Reading a Minibinder Interface One Mutant at a Time

A protein surface that mixes oily and charged groups poses a chemical problem. A binder must cover the hydrocarbon without stranding the charges, which give up contact with water when they are buried. Our target, a histidine phosphatase family protein from Tunicatimonas, offers such a surface on its helices and nearby loops. The binder is a helical miniprotein of 68 residues.

Target sequence: MVKQLLIVRHAEAREPQNQQRDTERDLTARGYQDAVRVGNYLRGLGWQPDLMISSSATRAMASAQMIAEQIRYPAQRIQSNNELYDASLRTFLSIINQQEDTNERIMIVGHNLTVSYLIEYLTGEEVGSVAPAGFAIIEPTVEHWQEVSQNTATLASYKAPETLS

Starting binder sequence: HESEEEEEEELEELIEIALRMWRQGGDNEPALRMIEAILEEYGDEPSYQPALAKVRAIMRKAREEAEQ

Structure prediction before any mutation:
């Protein structure tokens, strides 16, 4: 069975308020709506992750939780990972490389611009800056997550919420 | 341009999603955060107040349940 990696940029977030920490910024109402639209789209495809990982930032986890609700993925099983906040490309890749091969479909919710760079790095496709709540479905051409690296995957799909019904 | 009717329909959909999440139980913090975002963005628009009544009632109930 073909492995799939679904990379999501978190949905639209509010500007920081007063002395609010950046990690605490939540989604806008539009951001919540867009994350729900993404989840509904994935449900319509019958796409279900074996594992969902998210940055621990509020806006990323909120995006993951909205998507999980629509696809009936238990929210308590979402893995929060602090390293995905402010992740370098190398850190993001290391997280992918550590995943068990029994996970055939993995979703990761992260931040720009790293998610945009990651997509181009893995696939060689130039998709530009990923939109808020935008996502790519990536298919490794290698057998193991540990082998995923530069140009070892193909871009199966890229979508932004404005292109979903 | 989208009409006010189309915006109100989008708001009603967003409200219905928040209500569903609230009713499913468990950790309701995500539903409450969604409701806060809705109220921050739409809460001052007179034409939306009938639709917003539902989520305002949830916020009041949630605050009452948080009391000892």
């Amino acid at each position: 069975m073909v492995k799939q990696l679904l990379i999501v940029r978190h949905a639209e977030a509010r500007e920081p308020q007063n002395q609010q920490r950046d990690t605490e910024r939540d989604l806008t109402a539009r951001g919540y709506q867009d994350a729900v639209r993404v989840g509904n789209y994935l449900r319509g495809l019958g796409w279900q992750p074996d594992l969902m990982i998210s940055s621990s930032a509020t806006r990323a986890m909120a995006s993951a939780q909205m998507i999980a609700e629509q696809i009936r993925y238990p929210a308590q099983r979402i893995q929060s990972n602090n390293e995905l906040y402010d992740a370098s490309l190398r850190t993001f890749l290391s997280i992918i490389n550590q995943q068990e091969d029994t996970n055939e479909r993995i979703m990761i919710v992260g931040h720009n611009l790293t998610v945009s760079y990651l997509i181009e790095y893995l696939t060689g496709e130039e998709v530009g800056s990923v939109a808020p709540a935008g996502f790519a479905i990536i298919e490794p051409t290698v057998e193991h997550w540990q082998e995923v690296s530069q140009n070892t995957a193909t871009l199966a799909s890229y979508k932004a919420p404005e292109t979903l019904s | 341009h989208e009409s006010e009717e189309e915006e109100e329909e989008e708001l009603e959909e967003l409200i219905e999603i928040a209500l569903r999440m609230w009713r499913q139980g468990g950790d309701n913090e995500p539903a409450l955060r969604m409701i806060e975002a809705i109220l921050e963005e739409y809460g001052d628009e007179p034409s939306y107040q009938p639709a917003l009544a539902k989520v305002r009632a949830i916020m009041r109930k949630a605050r009452e349940e948080a009391e000892q």

In the starting model, the binder's first helix lays Leu14 against target Tyr32 and Gln33, Ile17 against target Val36, and Met21 against target Met66 and Glu69. Its second helix packs on target Ala29, Tyr32, Gln65 and Met66, and forms salt bridges with target Arg14 and Asp26.

Nothing here is measured at the bench: the structures are computed, and each change in binding is a computer's estimate of interface quality. All mutations are in the binder, and each mutant is compared with the parent sequence, meaning the best design up to that point.

1. E10S and Q24V alter the first helix, where Glu10 grazes target Gln33 and Arg37, and Gln24 grazes target Glu69. The mutant scores about level with the parent sequence, which stays. Ser10 keeps the same faint contacts and Val24 makes no lasting one, so neither original side chain seems to contribute much here.

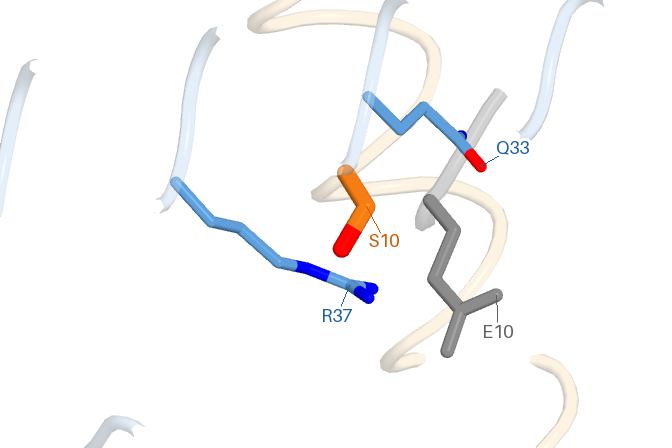
E10S beside target Gln33 and Arg37, with the old side chain in gray, the new one in orange and target residues in blue. Throughout, dashed lines are the polar contacts of just the one model drawn; the text follows the consensus of the predictions, so the two can differ.

2. R20Q and A37N replace an arginine that brushes target Glu69 and Gln70 and an alanine packed on target Ala29 and Tyr32. This mutant is predicted to bind worse and is set aside. It has no reliable modelled placement on the target. A polar amide may suit the nonpolar spot at binder position 37 poorly, but the loss of Arg20 could also matter.

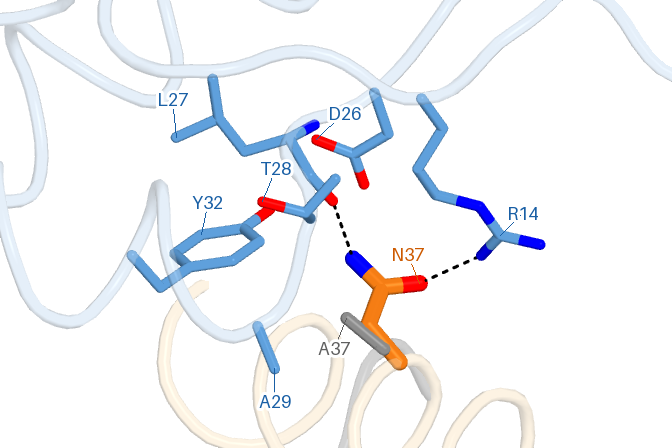
A37N near target Asp26, Ala29 and Tyr32.

3. Q24K, N28L and A37M come together. Gln24 only skims target Glu69, Asn28 has no regular partner, and Ala37 sits on target Ala29 and Tyr32. The result is a predicted loss, again without a dependable pose. Both polar and nonpolar enlargements of Ala37 have now accompanied losses, which hints at limited room, although neither is tested alone.

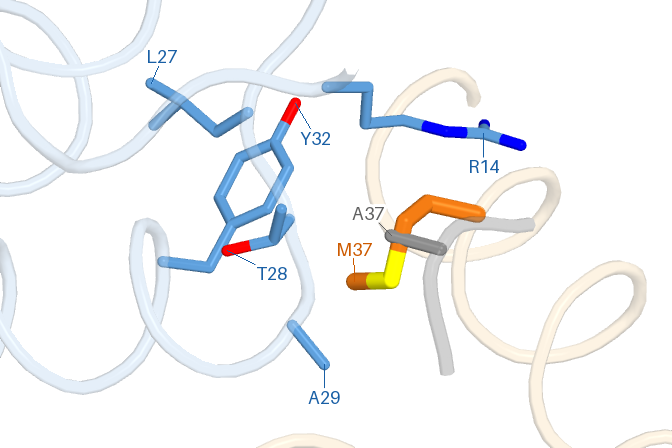
A37M near target Thr28, Ala29 and Tyr32.

4. M34E, E36R and E40D all lie in the second helix. Met34 packs on target Tyr32 and Met66, Glu36 lightly touches target Arg14, and Glu40 forms a salt bridge with that arginine. The mutant is inferior by the score, and its position on the target is uncertain. Any of the mutations might be responsible: Glu34 brings charge to a hydrophobic patch, Arg36 faces a like charge, and Asp40 has a shorter reach.

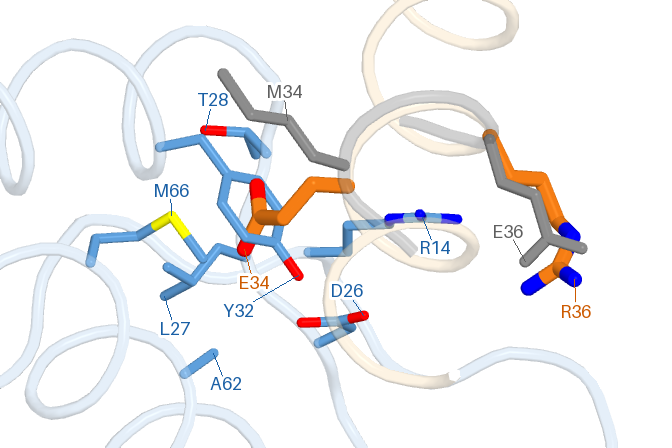
M34E and E36R, overlaid on the earlier design's pose, near target Arg14, Tyr32 and Met66.

5. E36L by itself removes the glutamate that brushes target Arg14. Predicted binding is essentially unchanged, so the parent sequence stands. Leu36 finds no stable partner; elsewhere, binder Glu13 gains a hydrogen bond to target Gln33 and binder Leu14 slips off target Tyr32. The acid at position 36 appears dispensable.

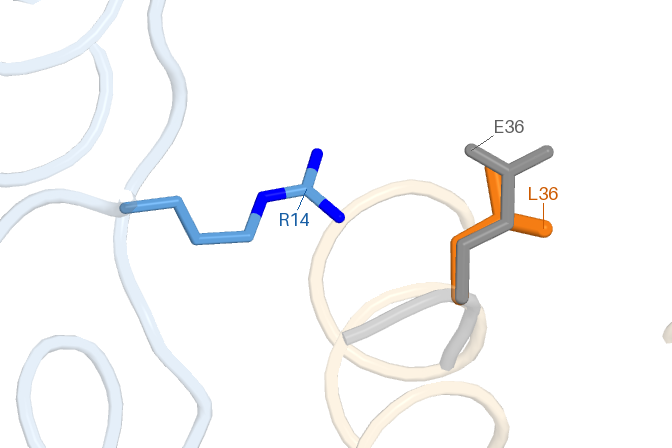
E36L beside target Arg14.

6. P30L replaces a proline, early in the second helix, that packs on target Gln65. The predicted gain is large, and this mutant becomes the parent sequence. Leu30 keeps the Gln65 contact and extends to target Tyr32 and Met66, while distant binder Glu2 gains a salt bridge with target Arg30. Leucine probably succeeds by covering aromatic and sulfur-containing side chains that proline's compact ring cannot reach.

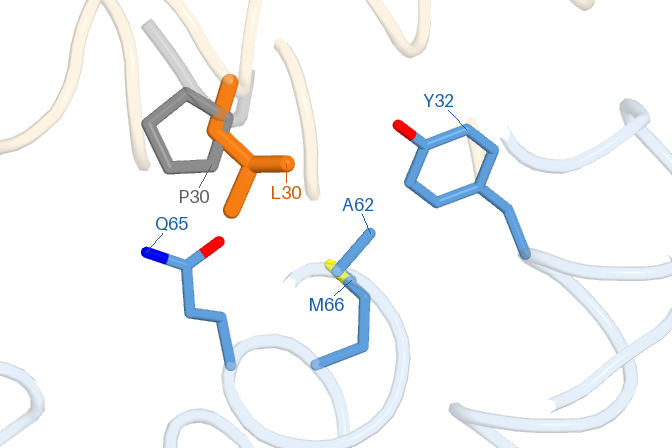
P30L among target Tyr32, Ala62, Gln65 and Met66.

7. E2R and E10A remove two acids. In the current model Glu2, in the N-terminal loop, pairs with target Arg30, and Glu10 pairs with target Arg37. The mutant is predicted to bind more tightly, and both mutations are carried forward. Arg2 packs on target Arg30 and hydrogen-bonds to target Gln33, despite lying near the positive charges of Arg30 and Arg37. Ala10 just touches that glutamine, binder Tyr42 gains a hydrogen bond to it, and binder Leu30 loses target Met66. The new hydrogen bonds may outweigh the lost salt bridges, but the contacts explain this result only in part.

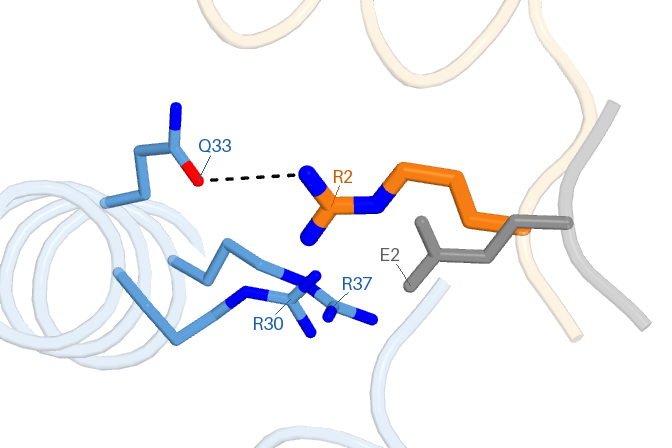
E2R near target Arg30, Gln33 and Arg37.

8. M34L, E36Q and P50D change the methionine on target Tyr32 and Met66, the glutamate at the edge of target Arg14, and a third-helix proline that stays clear of the target. The mutant scores below the parent sequence. Leu34 holds Tyr32 but not Met66, and binder Leu30 loses Tyr32; Gln36 and Asp50 show no change in contacts. Methionine's long, flexible chain may span this patch better than branched leucine, though the other mutations cannot be excluded.

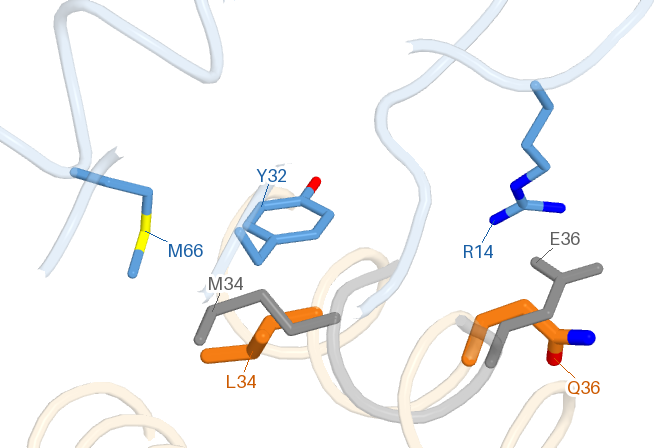
M34L and E36Q with target Arg14, Tyr32 and Met66.

9. I17A, G26R and R60A affect an isoleucine packed on target Val36, plus a loop glycine and a third-helix arginine that make no steady contact. Binding is predicted to be much weaker. Ala17 only grazes target Val36 and Gln70, and Ala60 remains uninvolved. Arg26 pairs with target Glu69, binder Glu13 pairs with target Arg37, and binder Met21 and Leu30 pick up target Met66, yet these additions do not compensate. Lost hydrophobic packing on Val36 is the likeliest cause.

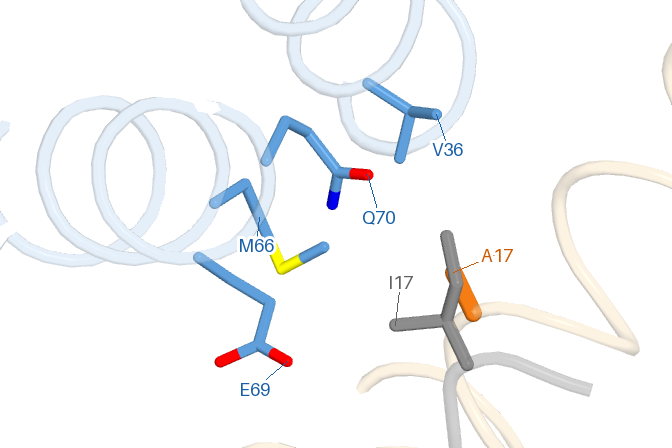
I17A facing target Val36, Met66, Glu69 and Gln70.

10. A10H, L14R and R33Q are combined. Ala10 skims target Gln33, Leu14 packs on target Tyr32 and Gln33, and binder Arg33 both packs and forms a salt bridge with target Asp26. A large predicted loss follows, with no credible pose to inspect. Putting a charge in leucine's packed position and removing the partner of Asp26 are both plausible causes, and the bulkier His10 may add to them.

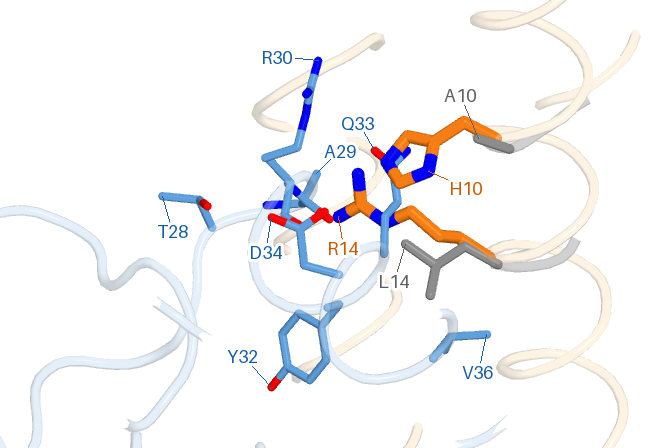
L14R and A10H, overlaid on the earlier design's pose, near target Tyr32, Gln33 and Val36.

11. L14A alone trims the leucine that rests on target Tyr32 and Gln33. The mutant is far inferior by the score. Ala14 retains only Gln33, and binder Glu13 loses a hydrogen bond to target Asn40. New contacts from binder Ala10, Met21 and Ala37 do not make up the difference. Since Leu14 leaves Tyr32 at no evident cost in mutant 5, its overall bulk, helping to seat the helix, probably matters more than that one contact.

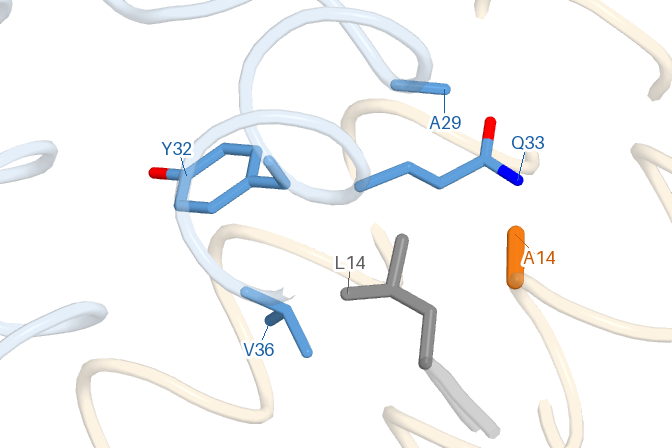
L14A beside target Ala29, Tyr32, Gln33 and Val36.

12. L32K and M59L change residues of the second and third helices, neither in steady contact with the target. This pair is predicted to bind worse. The replacements do not engage the target either, so contacts offer no explanation. An effect on the binder's own helical packing is possible.

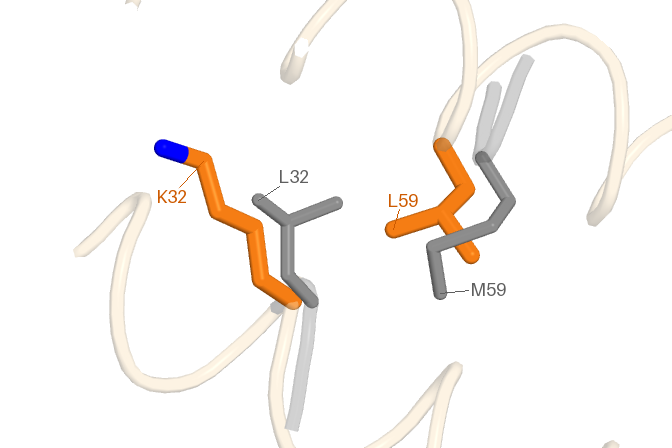
L32K and M59L, with no target residue close enough to be drawn.

13. A10I, R20Q and W22Y all fall in the first helix. Ala10 brushes target Gln33, Arg20 forms a salt bridge with target Glu69 in this parent sequence, and Trp22 has no target partner. The mutant scores far below the parent sequence. Ile10 packs on Gln33, while Gln20 and Tyr22 make no lasting contact. R20Q also appears in mutant 2, which casts suspicion on it, but crowding by Ile10 or a change within the fold could contribute.

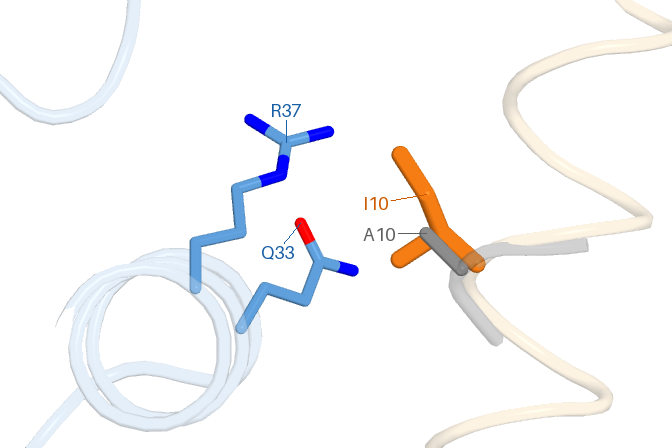
A10I beside target Gln33 and Arg37.

14. E13L, A37I and E41V make the binding face more hydrophobic. Glu13 hydrogen-bonds to target Asn40, Ala37 packs on target Tyr32, and Glu41 packs on target Ala29. The predicted loss is large. Leu13 packs on target Val36, Ile37 on target Asp26, Ala29 and Tyr32, and binder Met21 on target Met66, while Val41 scarcely reaches Ala29. More packing need not be better packing: the hydrogen bond is gone, and isoleucine may crowd a spot where larger residues have repeatedly accompanied losses.

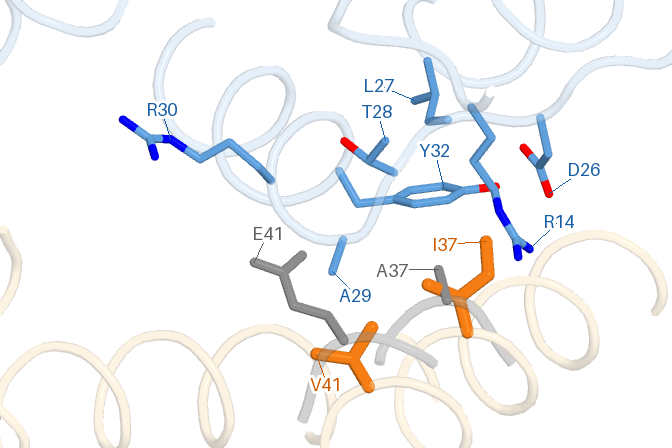
A37I and E41V near target Arg14, Asp26, Ala29 and Tyr32.

15. A10Q and E13V replace the alanine that skims target Gln33 and the glutamate bonded to target Asn40. The mutant is predicted to bind more weakly. Gln10 only brushes target Gln33 and Arg37, and Val13 has no lasting contact. As in mutant 14, a nonpolar residue at position 13 cannot supply the hydrogen bond, which may account for part of both losses.

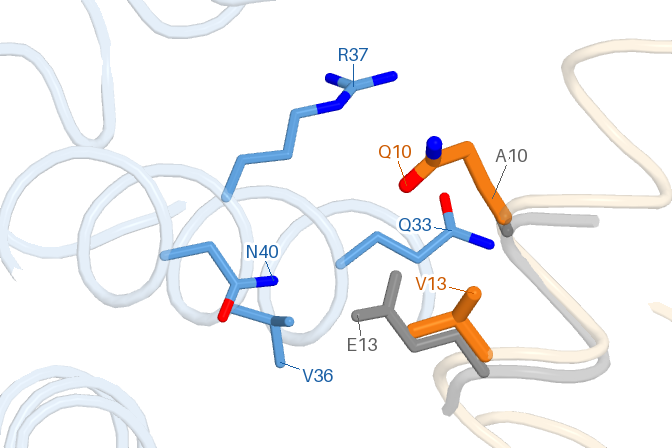
A10Q and E13V with target Gln33, Val36, Arg37 and Asn40.

16. G26R and A66L change the loop glycine and a third-helix alanine, neither of which engages the target. The score hardly moves, and neither mutation is kept. Arg26 forms its salt bridge with target Glu69, binder Met21 packs on target Met66, and Leu66 makes no steady contact. An exposed ion pair may gain little over hydrated charges. The result also suggests that G26R is not the main problem in mutant 9.

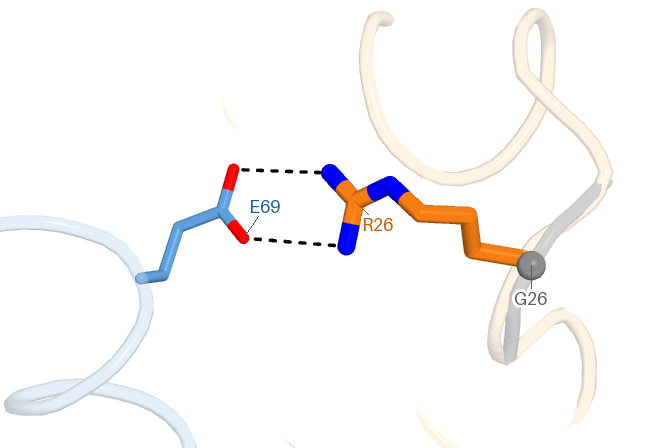
G26R beside target Glu69.

17. D27N neutralizes a loop aspartate that lightly touches target Gln65. Predicted binding stays about the same, as does the parent sequence. Asn27 makes the same slight contact, so this charge seems to matter little.

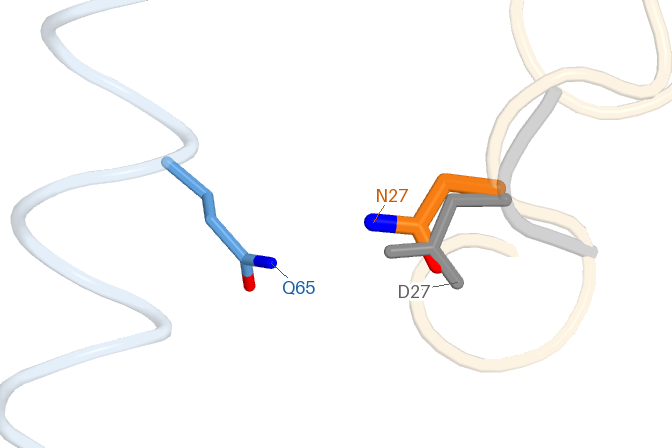
D27N beside target Gln65.

18. E5A, G26R and E41D come together. Glu5 in the first helix and Gly26 have no regular partners, while Glu41 packs on target Ala29. The mutant is superior by the score and becomes the parent sequence with all three mutations. Asp41 still packs on Ala29, hydrogen-bonds to its backbone, and forms a salt bridge with target Arg14. Binder Glu40 now packs on that arginine, binder Tyr42 packs on Ala29, and Arg26 pairs with target Glu69; Ala5 stays uninvolved. Because G26R brings no gain in mutant 16, the well-placed shorter acid is the likeliest contributor, though it is not tested alone.

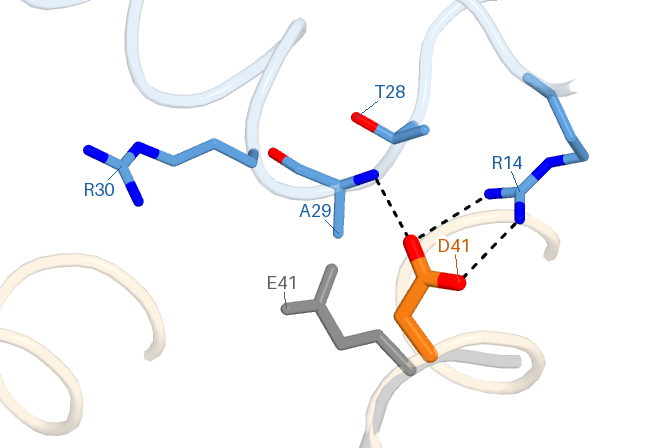
E41D with target Arg14, Thr28, Ala29 and Arg30.

19. D27N returns on the new parent sequence, where Asp27 lies near the like charge of target Glu69. There is no clear predicted gain or loss, and the mutation is not kept. Asn27 grazes target Ala75, and binder Leu14 adds packing on target Ala29. Any repulsion from the aspartate is probably weak, perhaps screened by water.

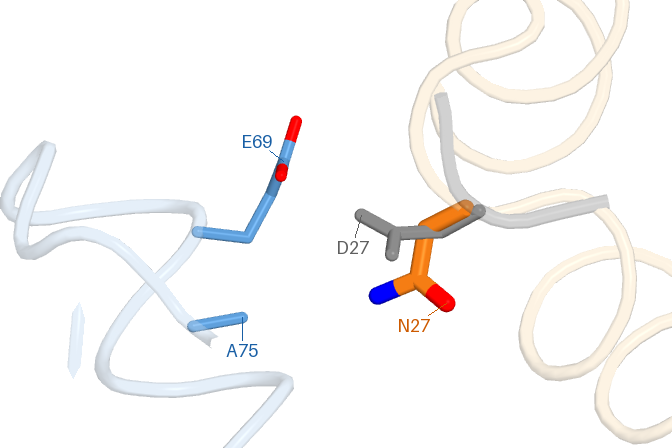
D27N near target Glu69 and Ala75.

The best design overall is mutant 18, which carries E2R, E5A, E10A, G26R, P30L and E41D. It is predicted to bind far better than the starting design, and its interface is modelled with confidence.

Final binder sequence: HRSEAEEEEALEELIEIALRMWRQGRDNELALRMIEAILEDYGDEPSYQPALAKVRAIMRKAREEAEQ

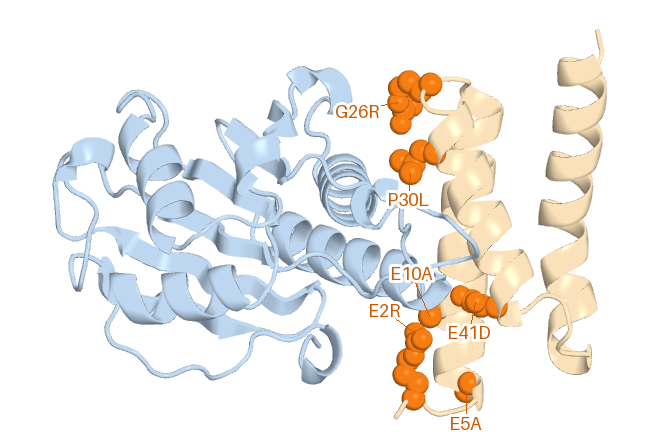
The final complex, with the target in pale blue, the binder in pale orange and the side chains that differ from the start as orange spheres.

For this target, the predictions favor a hydrophobic center covering target Tyr32, Val36 and Met66. Single mutations support leucine at binder positions 14 and 30. Combined mutations point, less firmly, to isoleucine at 17, methionine at 34 and a small residue such as alanine at 37.

Around that center, the predictions favor polar side chains of suitable reach: binder Asp41 for target Arg14 and the Ala29 backbone, binder Glu13 for target Asn40, and binder Arg2 and Tyr42 for target Gln33. Binder Arg33 keeps its salt bridge with target Asp26, and Arg20 seems worth retaining, while the tested changes at binder positions 27 and 36 make little difference on their own. The predictions argue against shrinking or charging the hydrophobic anchors, enlarging Ala37, and trading the hydrogen-bonding acids for hydrocarbon. They also caution against assuming that an extra salt bridge must help, or that residues away from the interface are free to change.